Researcher: The target is a YwqK family antitoxin from Mucilaginibacter sp. PPCGB 2223: MEGVNTIANHNFNGISRHYFESGKIKSIENIADGKANGEVRNFREDGTIEGVQHYVNGAREGRQVVYFETGKIKVDANYKGGQPDGEVKIYNEDGTLFGIKIYKDGQEMSRQKF

The starting antibody Fv, numbered sequentially along each chain: VH: EVQLLESGPELVRLGASVKVSCKASGYNFTDDYIYWVKQSHGKSLEWIGYIFVIADLTSYNQKFKGKATLTVDKSSSTAFMHLNSLTSEDSAVYYCAREDFSGSAGGYPEYWGQGTSVTVSS VL: DIVMTQAAPSVPVTPGESVSISCRSSKSLKSINGKNSLYWFLQRPGQSPQLLIYRASTRFSGVPDRFSGSGSGTAFTLRISKVEAEDVGVYYCMQEKEVPFTFGGGTKLDVK

Backbone model:
């Protein structure tokens, strides 16, 4: 599996890992046909998880989550066809809601801050 | 201390493009919204759009969609606004402004750059 | 788009007097949590805008007590008591409830 996918990079299927210059893991990406497909995880250089996104054929699709360094949710967004669509919820570090934005076709329509 | 330093004045010809930069210092750039605002001479302020850096979210005033493109370079803590196909109506001062998501006052454009003058000449 | 209207383009004032600057919106700026997404900025000559009031009535840190905001829904007022010479400039209201975010036309405070 690994050797074949390495030879055909533009058709790569599998897990792609990227690293900071320090050697620490920066991202873990699921790839199909050389494009992100499935879950993508991103990390800060201190090793804490920064975010989780989902992709279909190279485009963001469904839920995207960004985390505080504590592991609590900071941003909870919805994507459709590579663009924000629906609610984007933003949280304070204590878990209370900071705000909600409403997106349609990649464009913010309205917001509320608490 | 939070500072936003914009690039210097631009004199450009009709139909050309210009890229204005906004370099942030003194805070965690990735937690912010970076807003862009236009002010034509003797006129009010017009919101162009924003980029929410950590979430990779952008939004544009429909009036500027196709005219302005907003990007960031996280490694240099710099936001960019690219204006294309310039006309005399694009001559203005352009501000970047920071909306601090992590601030105690709860997210509003509290810090502004000094402004970048763009003059479009025939 | 929500239209923000500042009916007075200019207001003359003598130092030590009080003044009010009005702003109206074409739609209610009141959210379900009761807060109004209304901001006031001052732009002094040759400077960038600076924040004075957010959520219609809350002073930004470091803004003197002589500045106060009031109003709700579609009608808002910025009051400046005991005007000082440094208060000269153009005052803008802004809404942040719906995209595109919009500013009022500005009210110039002529301090003399």
């Amino acid at each position: 599996m690994e050797g074949v996918n390495t030879i055909a990079n533009h058709n790569f299927n599998g897990i792609s890992r990227h690293y900071f210059e320090s050697g620490k893991i920066k991202s873990i990406e699921n790839i199909a046909d050389g494009k992100a497909n499935g879950e993508v995880r991103n990390f800060r250089e201190d090793g804490t998880i920064e975010g989780v996104q989902h992709y279909v054929n190279g485009a963001r699709e469904g839920r995207q989550v960004v985390y505080f360094e504590t592991g609590k949710i900071k941003v909870d967004a919805n994507y459709k066809g590579g663009q924000p669509d629906g609610e984007v919820k933003i949280y304070n570090e204590d878990g209370t809601l900071f705000g909600i934005k409403i997106y349609k076709d990649g464009q913010e329509m309205s917001r509320q801050k608490f | 201390e939070v500072q936003l330093l914009e690039s210097g004045p631009e004199l450009v010809r009709l139909g050309a493009s210009v890229k204005v930069s906004c370099k942030a210092s003194g805070y965690n750039f990735t937690d912010d919204y970076i807003y862009w605002v236009k002010q034509s001479h003797g006129k009010s302020l017009e919101w162009i759009g924003y980029i929410f850096v950590i979430a990779d979210l952008t939004s544009y005033n429909q009036k500027f969609k196709g005219k302005a493109t907003l990007t960031v370079d996280k490694s240099s803590s710099t936001a960019f606004m690219h204006l294309n196909s310039l006309t005399s109506e694009d001559s203005a001062v352009y501000y970047c402004a920071r909306e601090d998501f992590s601030g105690s006052a709860g997210g509003y454009p509290e810090y502004w750059g000094q402004g970048t003058s763009v003059t479009v000449s025939s | 788009d929500i239209v923000m209207t500042q009916a007075a383009p200019s207001v003359p004032v003598t130092p030590g007097e009080s003044v009010s600057i009005s702003c109206r919106s074409s739609k209610s700026l009141k959210s379900i949590n009761g807060k109004n997404s209304l901001y006031w900025f001052l732009q002094r000559p040759g400077q960038s805008p600076q924040l004075l009031i957010y959520r219609a009535s809350t002073r930004f840190s470091g803004v003197p007590d002589r500045f106060s905001g009031s109003g709700s829904g579609t009608a808002f007022t910025l009051r400046i008591s005991k005007v000082e010479a440094e208060d000269v400039g153009v005052y803008y209201c802004m809404q942040e409830k719906e995209v595109p975010f919009t500013f009022g036309g500005g009210t110039k405070l002529d301090v003399k």

Modeller: All structures and binding changes here are computational predictions, not observations.

Researcher: Are light-chain K97→D and F101→R worth making?

Modeller: Probably not; predicted binding falls sharply. Light-chain F101 rested against target R111, which K97 grazed. The variant has no reliable pose, though arginine facing arginine could mean repulsion.

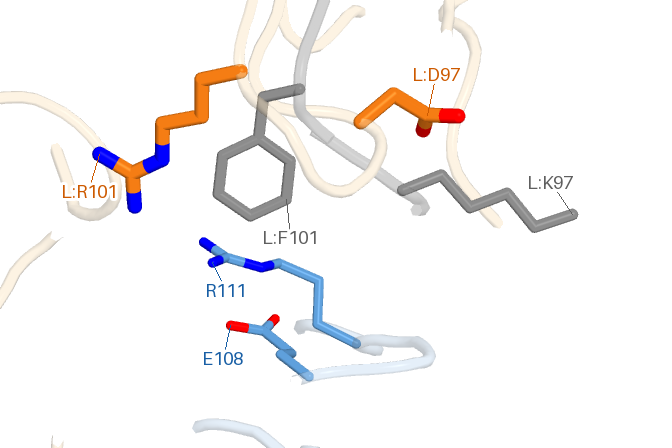
Light-chain F101→R and K97→D near target E108 and R111, with old side chains gray, new ones orange and target residues blue. The close-ups each come from a single predicted structure, whose polar contacts are dashed; some don't hold up in repeat predictions, and the text doesn't count them.

Researcher: Do heavy-chain Y35→T, Y50→K and S59→E help or harm?

Modeller: They harm predicted binding badly. The original residues hydrogen-bonded to the target: Y35 to R111, Y50 to K101, Y103 and E108, and S59 to Q107. With no dependable pose, the cause is unclear.

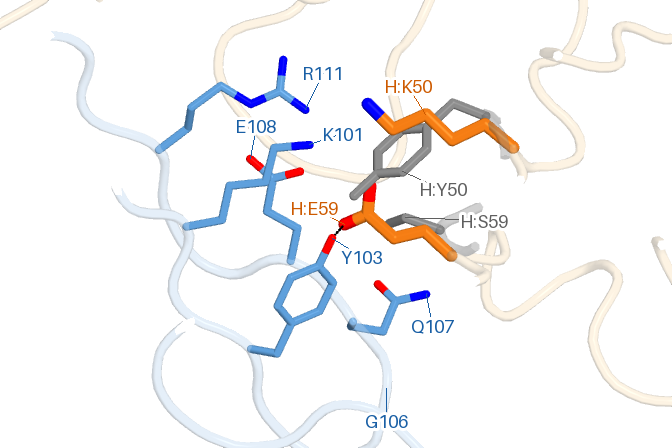
Heavy-chain Y50→K and S59→E near target K101, Y103, Q107 and E108.

Researcher: How does heavy-chain Y50→G with light-chain E96→Y fare?

Modeller: Worse, in the prediction, and the pose is uncertain. Besides removing Y50's hydrogen-bonding group, it removes the acid that paired with target R111 and K113, a plausible cost.

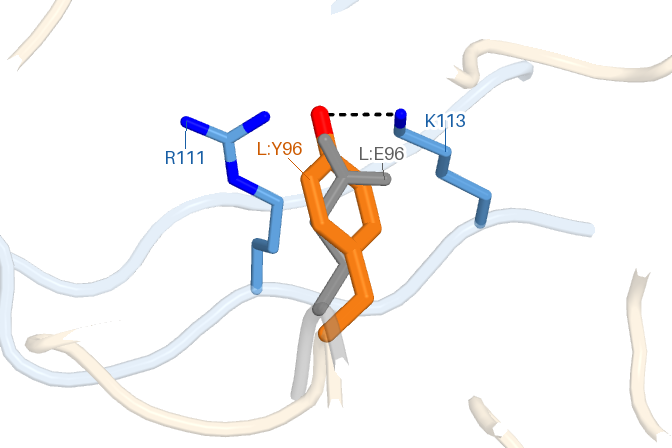
Light-chain E96→Y near target R111 and K113.

Researcher: Is there value in light-chain I32→F and R55→M?

Modeller: No change in binding is expected. F32 keeps the backbone hydrogen bond to target Q112 but loses the packing there. M55 settles against target K113, which light-chain Y39 now hydrogen-bonds, perhaps compensating.

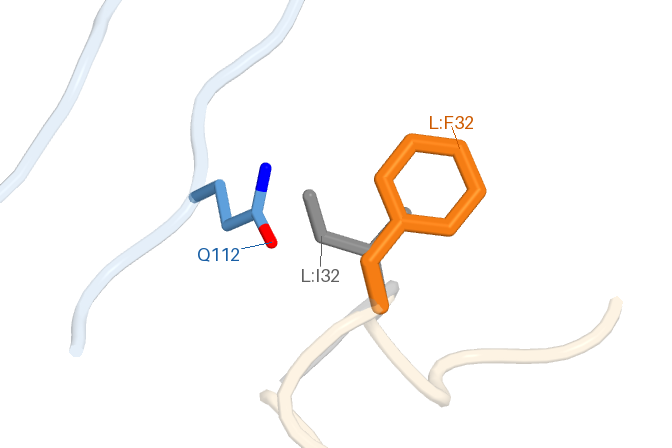
Light-chain I32→F beside target Q112.

Researcher: Plainly, do heavy-chain I54→W and T58→M help or harm?

Modeller: Neither, by prediction. Tryptophan leans on target V66 as isoleucine did, and position 58 still only skims target Y103 and G106. New light-chain hydrogen bonds to target K113 and F114 bring no net benefit.

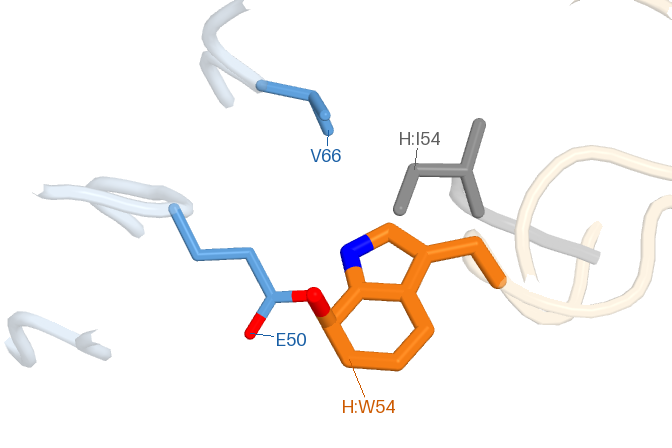
Heavy-chain I54→W near target E50 and V66.

Researcher: How do heavy-chain D31→H and E99→D with light-chain R55→A compare?

Modeller: About equally, as modelled. H31 trades a salt bridge with target K74 for a hydrogen bond and packing with target E50. The shorter D99 loses the bridges to target R111 and K113, and A55 makes no lasting contact. Those bridges look dispensable in this combination.

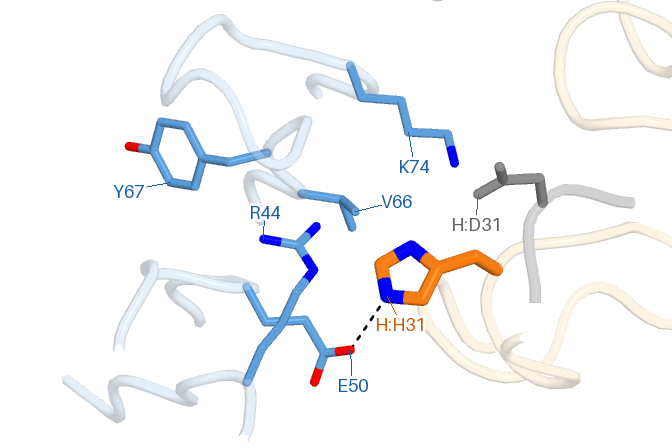
Heavy-chain D31→H near target E50 and K74.

Researcher: Would heavy-chain L57→V and G107→R pay off?

Modeller: Probably not; binding is predicted to fall, with no trustworthy pose. L57 lay against target Y79 and P84, which valine may struggle to reach. G107's backbone bonded to target K113, where arginine could meet like charge.

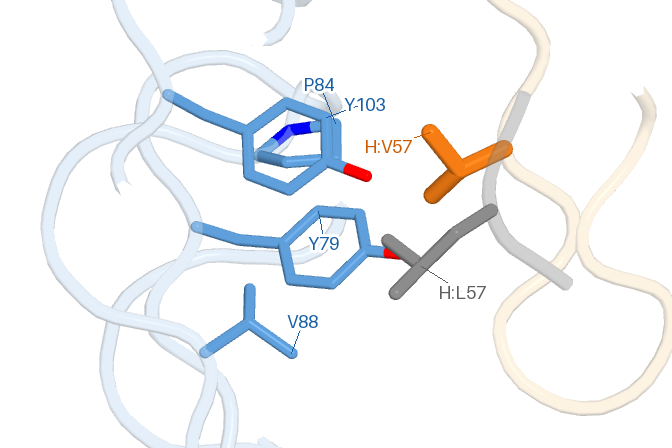
Heavy-chain L57→V near target Y79 and P84.

Researcher: Help or harm from heavy-chain D56→L with light-chain V99→I?

Modeller: Harm is predicted. I99 sits against target E108 as valine did, while L56 loses aspartate's faint contact with target R60 and Y79. Losing an acid near R60 may matter, but the contacts explain little.

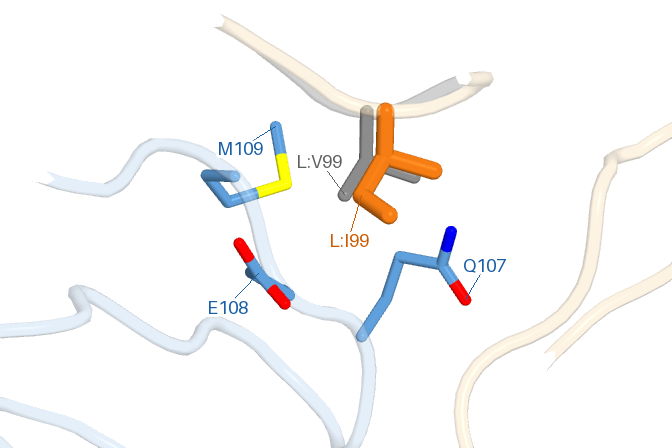
Light-chain V99→I beside target E108.

Researcher: How do heavy-chain Y50→F and Y108→D with light-chain F101→Y fare?

Modeller: Far worse, computationally, with no credible pose. Position 50 loses its hydrogen-bonding hydroxyl, the ring that met target R111 gains one, and position 108, which brushed target K113, turns acidic. Their effects cannot be separated.

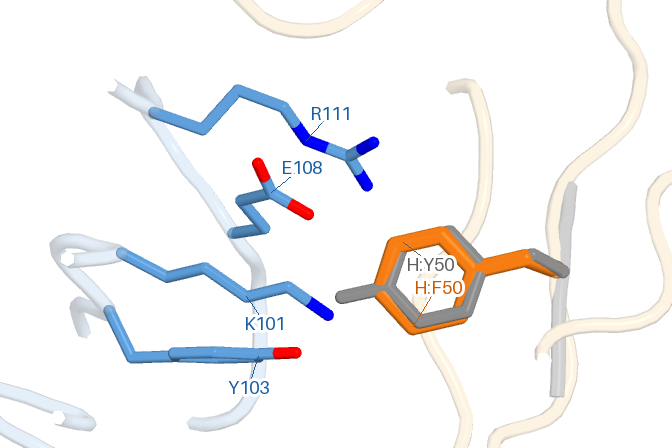
Heavy-chain Y50→F, laid onto the earlier design's pose, near target K101, Y103 and E108.

Researcher: Are heavy-chain D31→K and F101→L with light-chain R55→L worthwhile?

Modeller: Not for binding; no change is expected. K31 gives up the bridge to target K74. Phenylalanine packed against target K74, I90 and F98, whereas L101 only grazes the first two. L55 remains peripheral. The contacts don't show why these losses are tolerated.

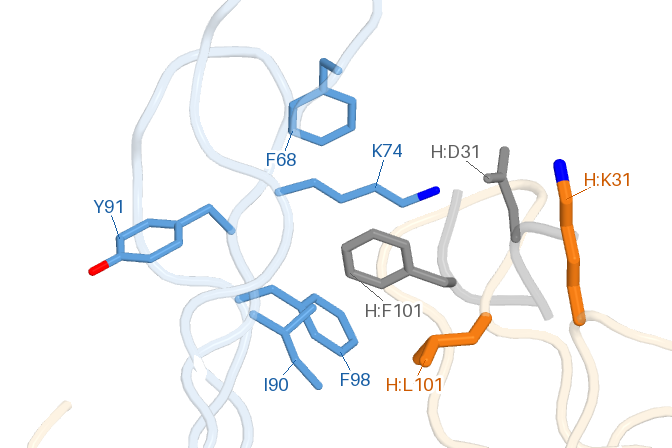
Heavy-chain F101→L and D31→K near target K74, I90 and F98.

Researcher: Do heavy-chain Y35→R and G107→F help or hurt?

Modeller: They hurt predicted binding, so the starting design remains the current lead. F107 swaps a backbone hydrogen bond for packing against target F98, K101 and K113. R35 replaces a hydrogen bond to target R111 with a nearby positive charge, probably repulsive.

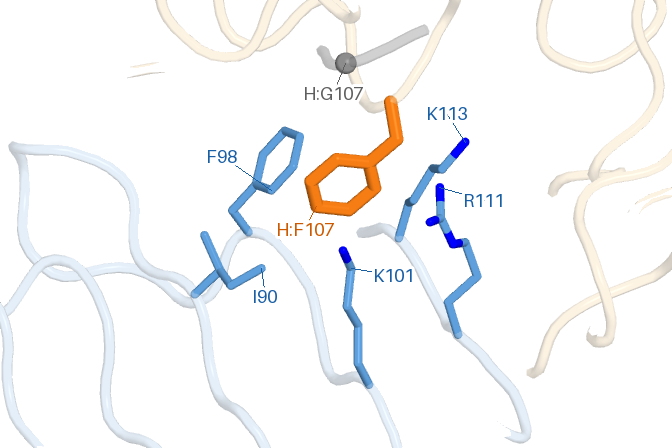
Heavy-chain G107→F near target F98, K101 and K113.

Researcher: Briefly, how does heavy-chain Y50→S with light-chain N33→T fare?

Modeller: Better, as predicted, and it becomes the current lead. Serine surrenders tyrosine's hydrogen bonds, but heavy-chain S59 now bonds to and packs against target E108. T33 stays against target F114 and drops its bond to target K113, which light-chain Y39 now engages. So Y50 is replaceable, and its removal alone may not explain the earlier losses.

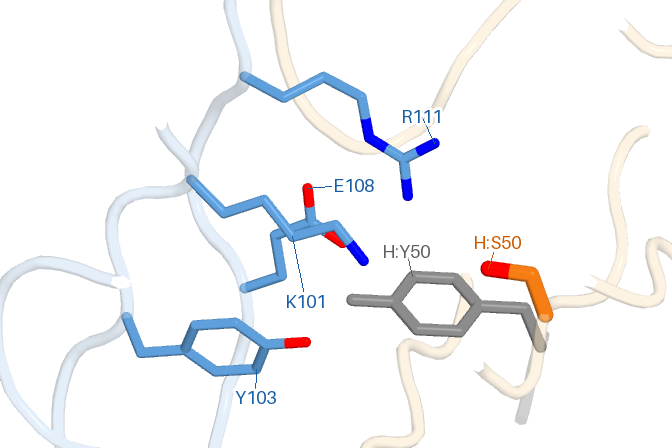
Heavy-chain Y50→S near target K101, Y103, E108 and R111.

Researcher: Is it worth adding heavy-chain A55→L and F101→L?

Modeller: Probably, yes. A gain is predicted, and both carry forward. L55 packs against target V75, which alanine hardly reached, and heavy-chain I54 joins it. L101 loses packing with target I90 and F98. Better nonpolar contact around V75 may explain the gain, though neither mutation appears alone.

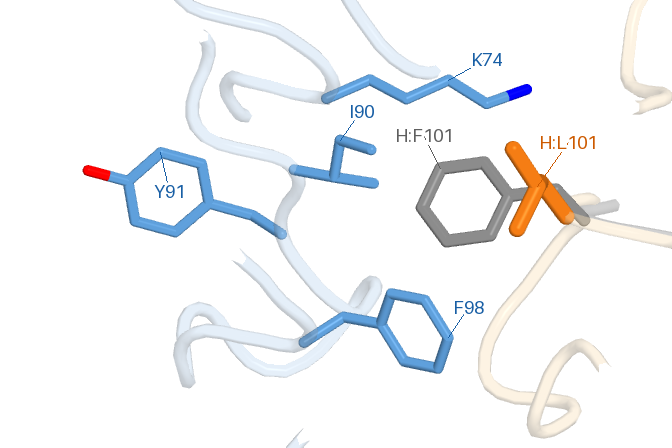
Heavy-chain F101→L near target K74, I90 and F98.

Researcher: Do heavy-chain L55→D and G103→S help or harm?

Modeller: They do considerable predicted harm. D55 hydrogen-bonds to target Y79, but packing on target V75 disappears, as does heavy-chain L57's on Y79. Position 103 stays marginal. One hydrogen bond probably cannot repay putting a charge against this hydrophobic patch.

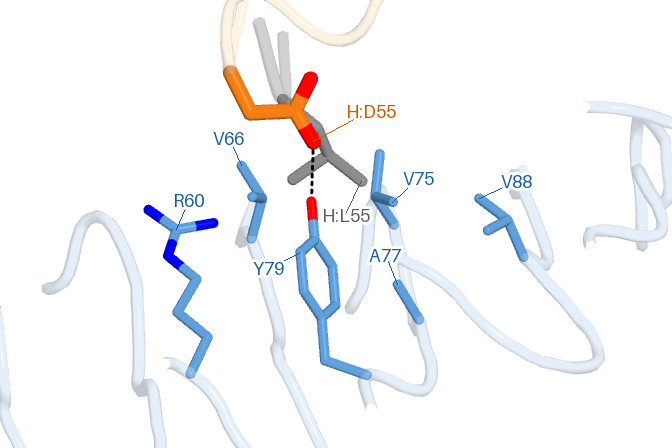
Heavy-chain L55→D near target V75 and Y79.

Researcher: How do heavy-chain Y33→F, G106→F and E110→D compare with the current lead?

Modeller: They fare better in the model, and all are kept. F106 packs against target N92 and F98, where glycine offered little. F33 loses the hydrogen bond to target K101, and position 110 still makes no steady contact. The pose also shifts: heavy-chain T30 bonds to target E50, and L55 leaves target V75. The added ring is a plausible contributor, but the shift blurs the credit.

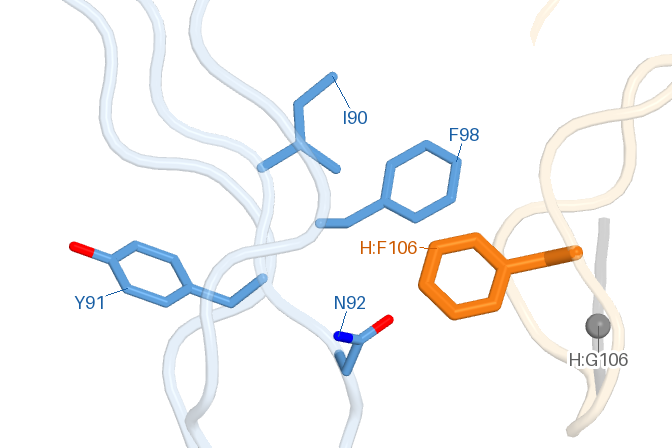
Heavy-chain G106→F near target N92 and F98, with the old binder laid onto the new pose.

Researcher: Are heavy-chain L57→M and S102→E worth it?

Modeller: Probably not; predicted binding drops. Methionine keeps leucine's packing with target P84, V88 and Y103 but loses Y79. Serine brushed target K74, whereas E102 approaches target E93, acid against acid. Either could be responsible.

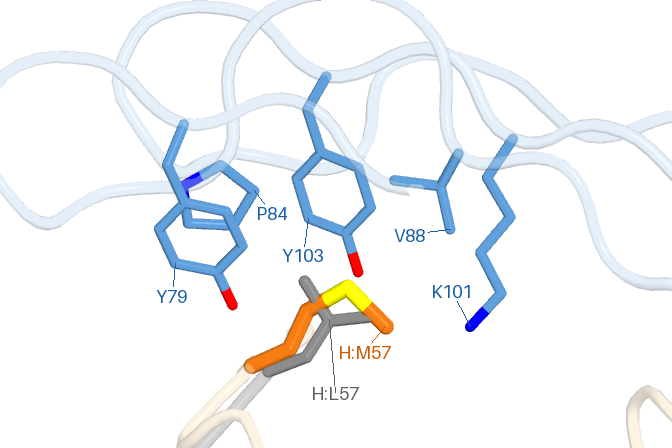
Heavy-chain L57→M near target Y79, P84, V88 and Y103.

Researcher: Which design is best overall?

Modeller: The one carrying heavy-chain Y33→F, Y50→S, A55→L, F101→L, G106→F and E110→D with light-chain N33→T. It is predicted to bind far better than the start, in a confidently modelled pose.

Its sequence: VH: EVQLLESGPELVRLGASVKVSCKASGYNFTDDFIYWVKQSHGKSLEWIGSIFVILDLTSYNQKFKGKATLTVDKSSSTAFMHLNSLTSEDSAVYYCAREDLSGSAFGYPDYWGQGTSVTVSS VL: DIVMTQAAPSVPVTPGESVSISCRSSKSLKSITGKNSLYWFLQRPGQSPQLLIYRASTRFSGVPDRFSGSGSGTAFTLRISKVEAEDVGVYYCMQEKEVPFTFGGGTKLDVK

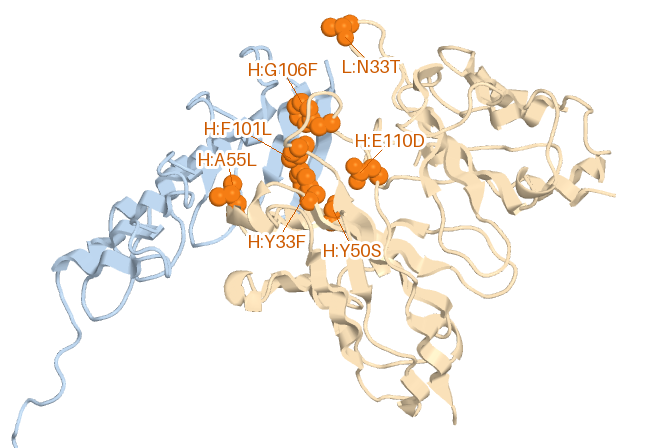
The whole final complex, target pale blue and binder pale orange, with side chains that differ from the start as orange spheres.

Researcher: What does this target want from a binder?

Modeller: The predictions favor hydrophobic side chains across its strands: heavy-chain F52 on target V75, I54 and L55 around V66, L57 on Y79, P84, V88 and Y103, and F106 on N92 and F98. They suit acids facing target bases, with heavy-chain D56 at R60 and light-chain E96 at R111 and K113. Small polar serines work at heavy-chain 50 and 59, the latter bonding to target Y103 and E108. Light-chain F101 rests on target R111, while light-chain 31 to 33 hold the target's tail, Q112 to F114.

Mutations came in groups, so individual lessons are inferences. Still, the predictions argue against positive charge near target R111, an acid near target E93, charge at heavy-chain 55, and replacing heavy-chain L57.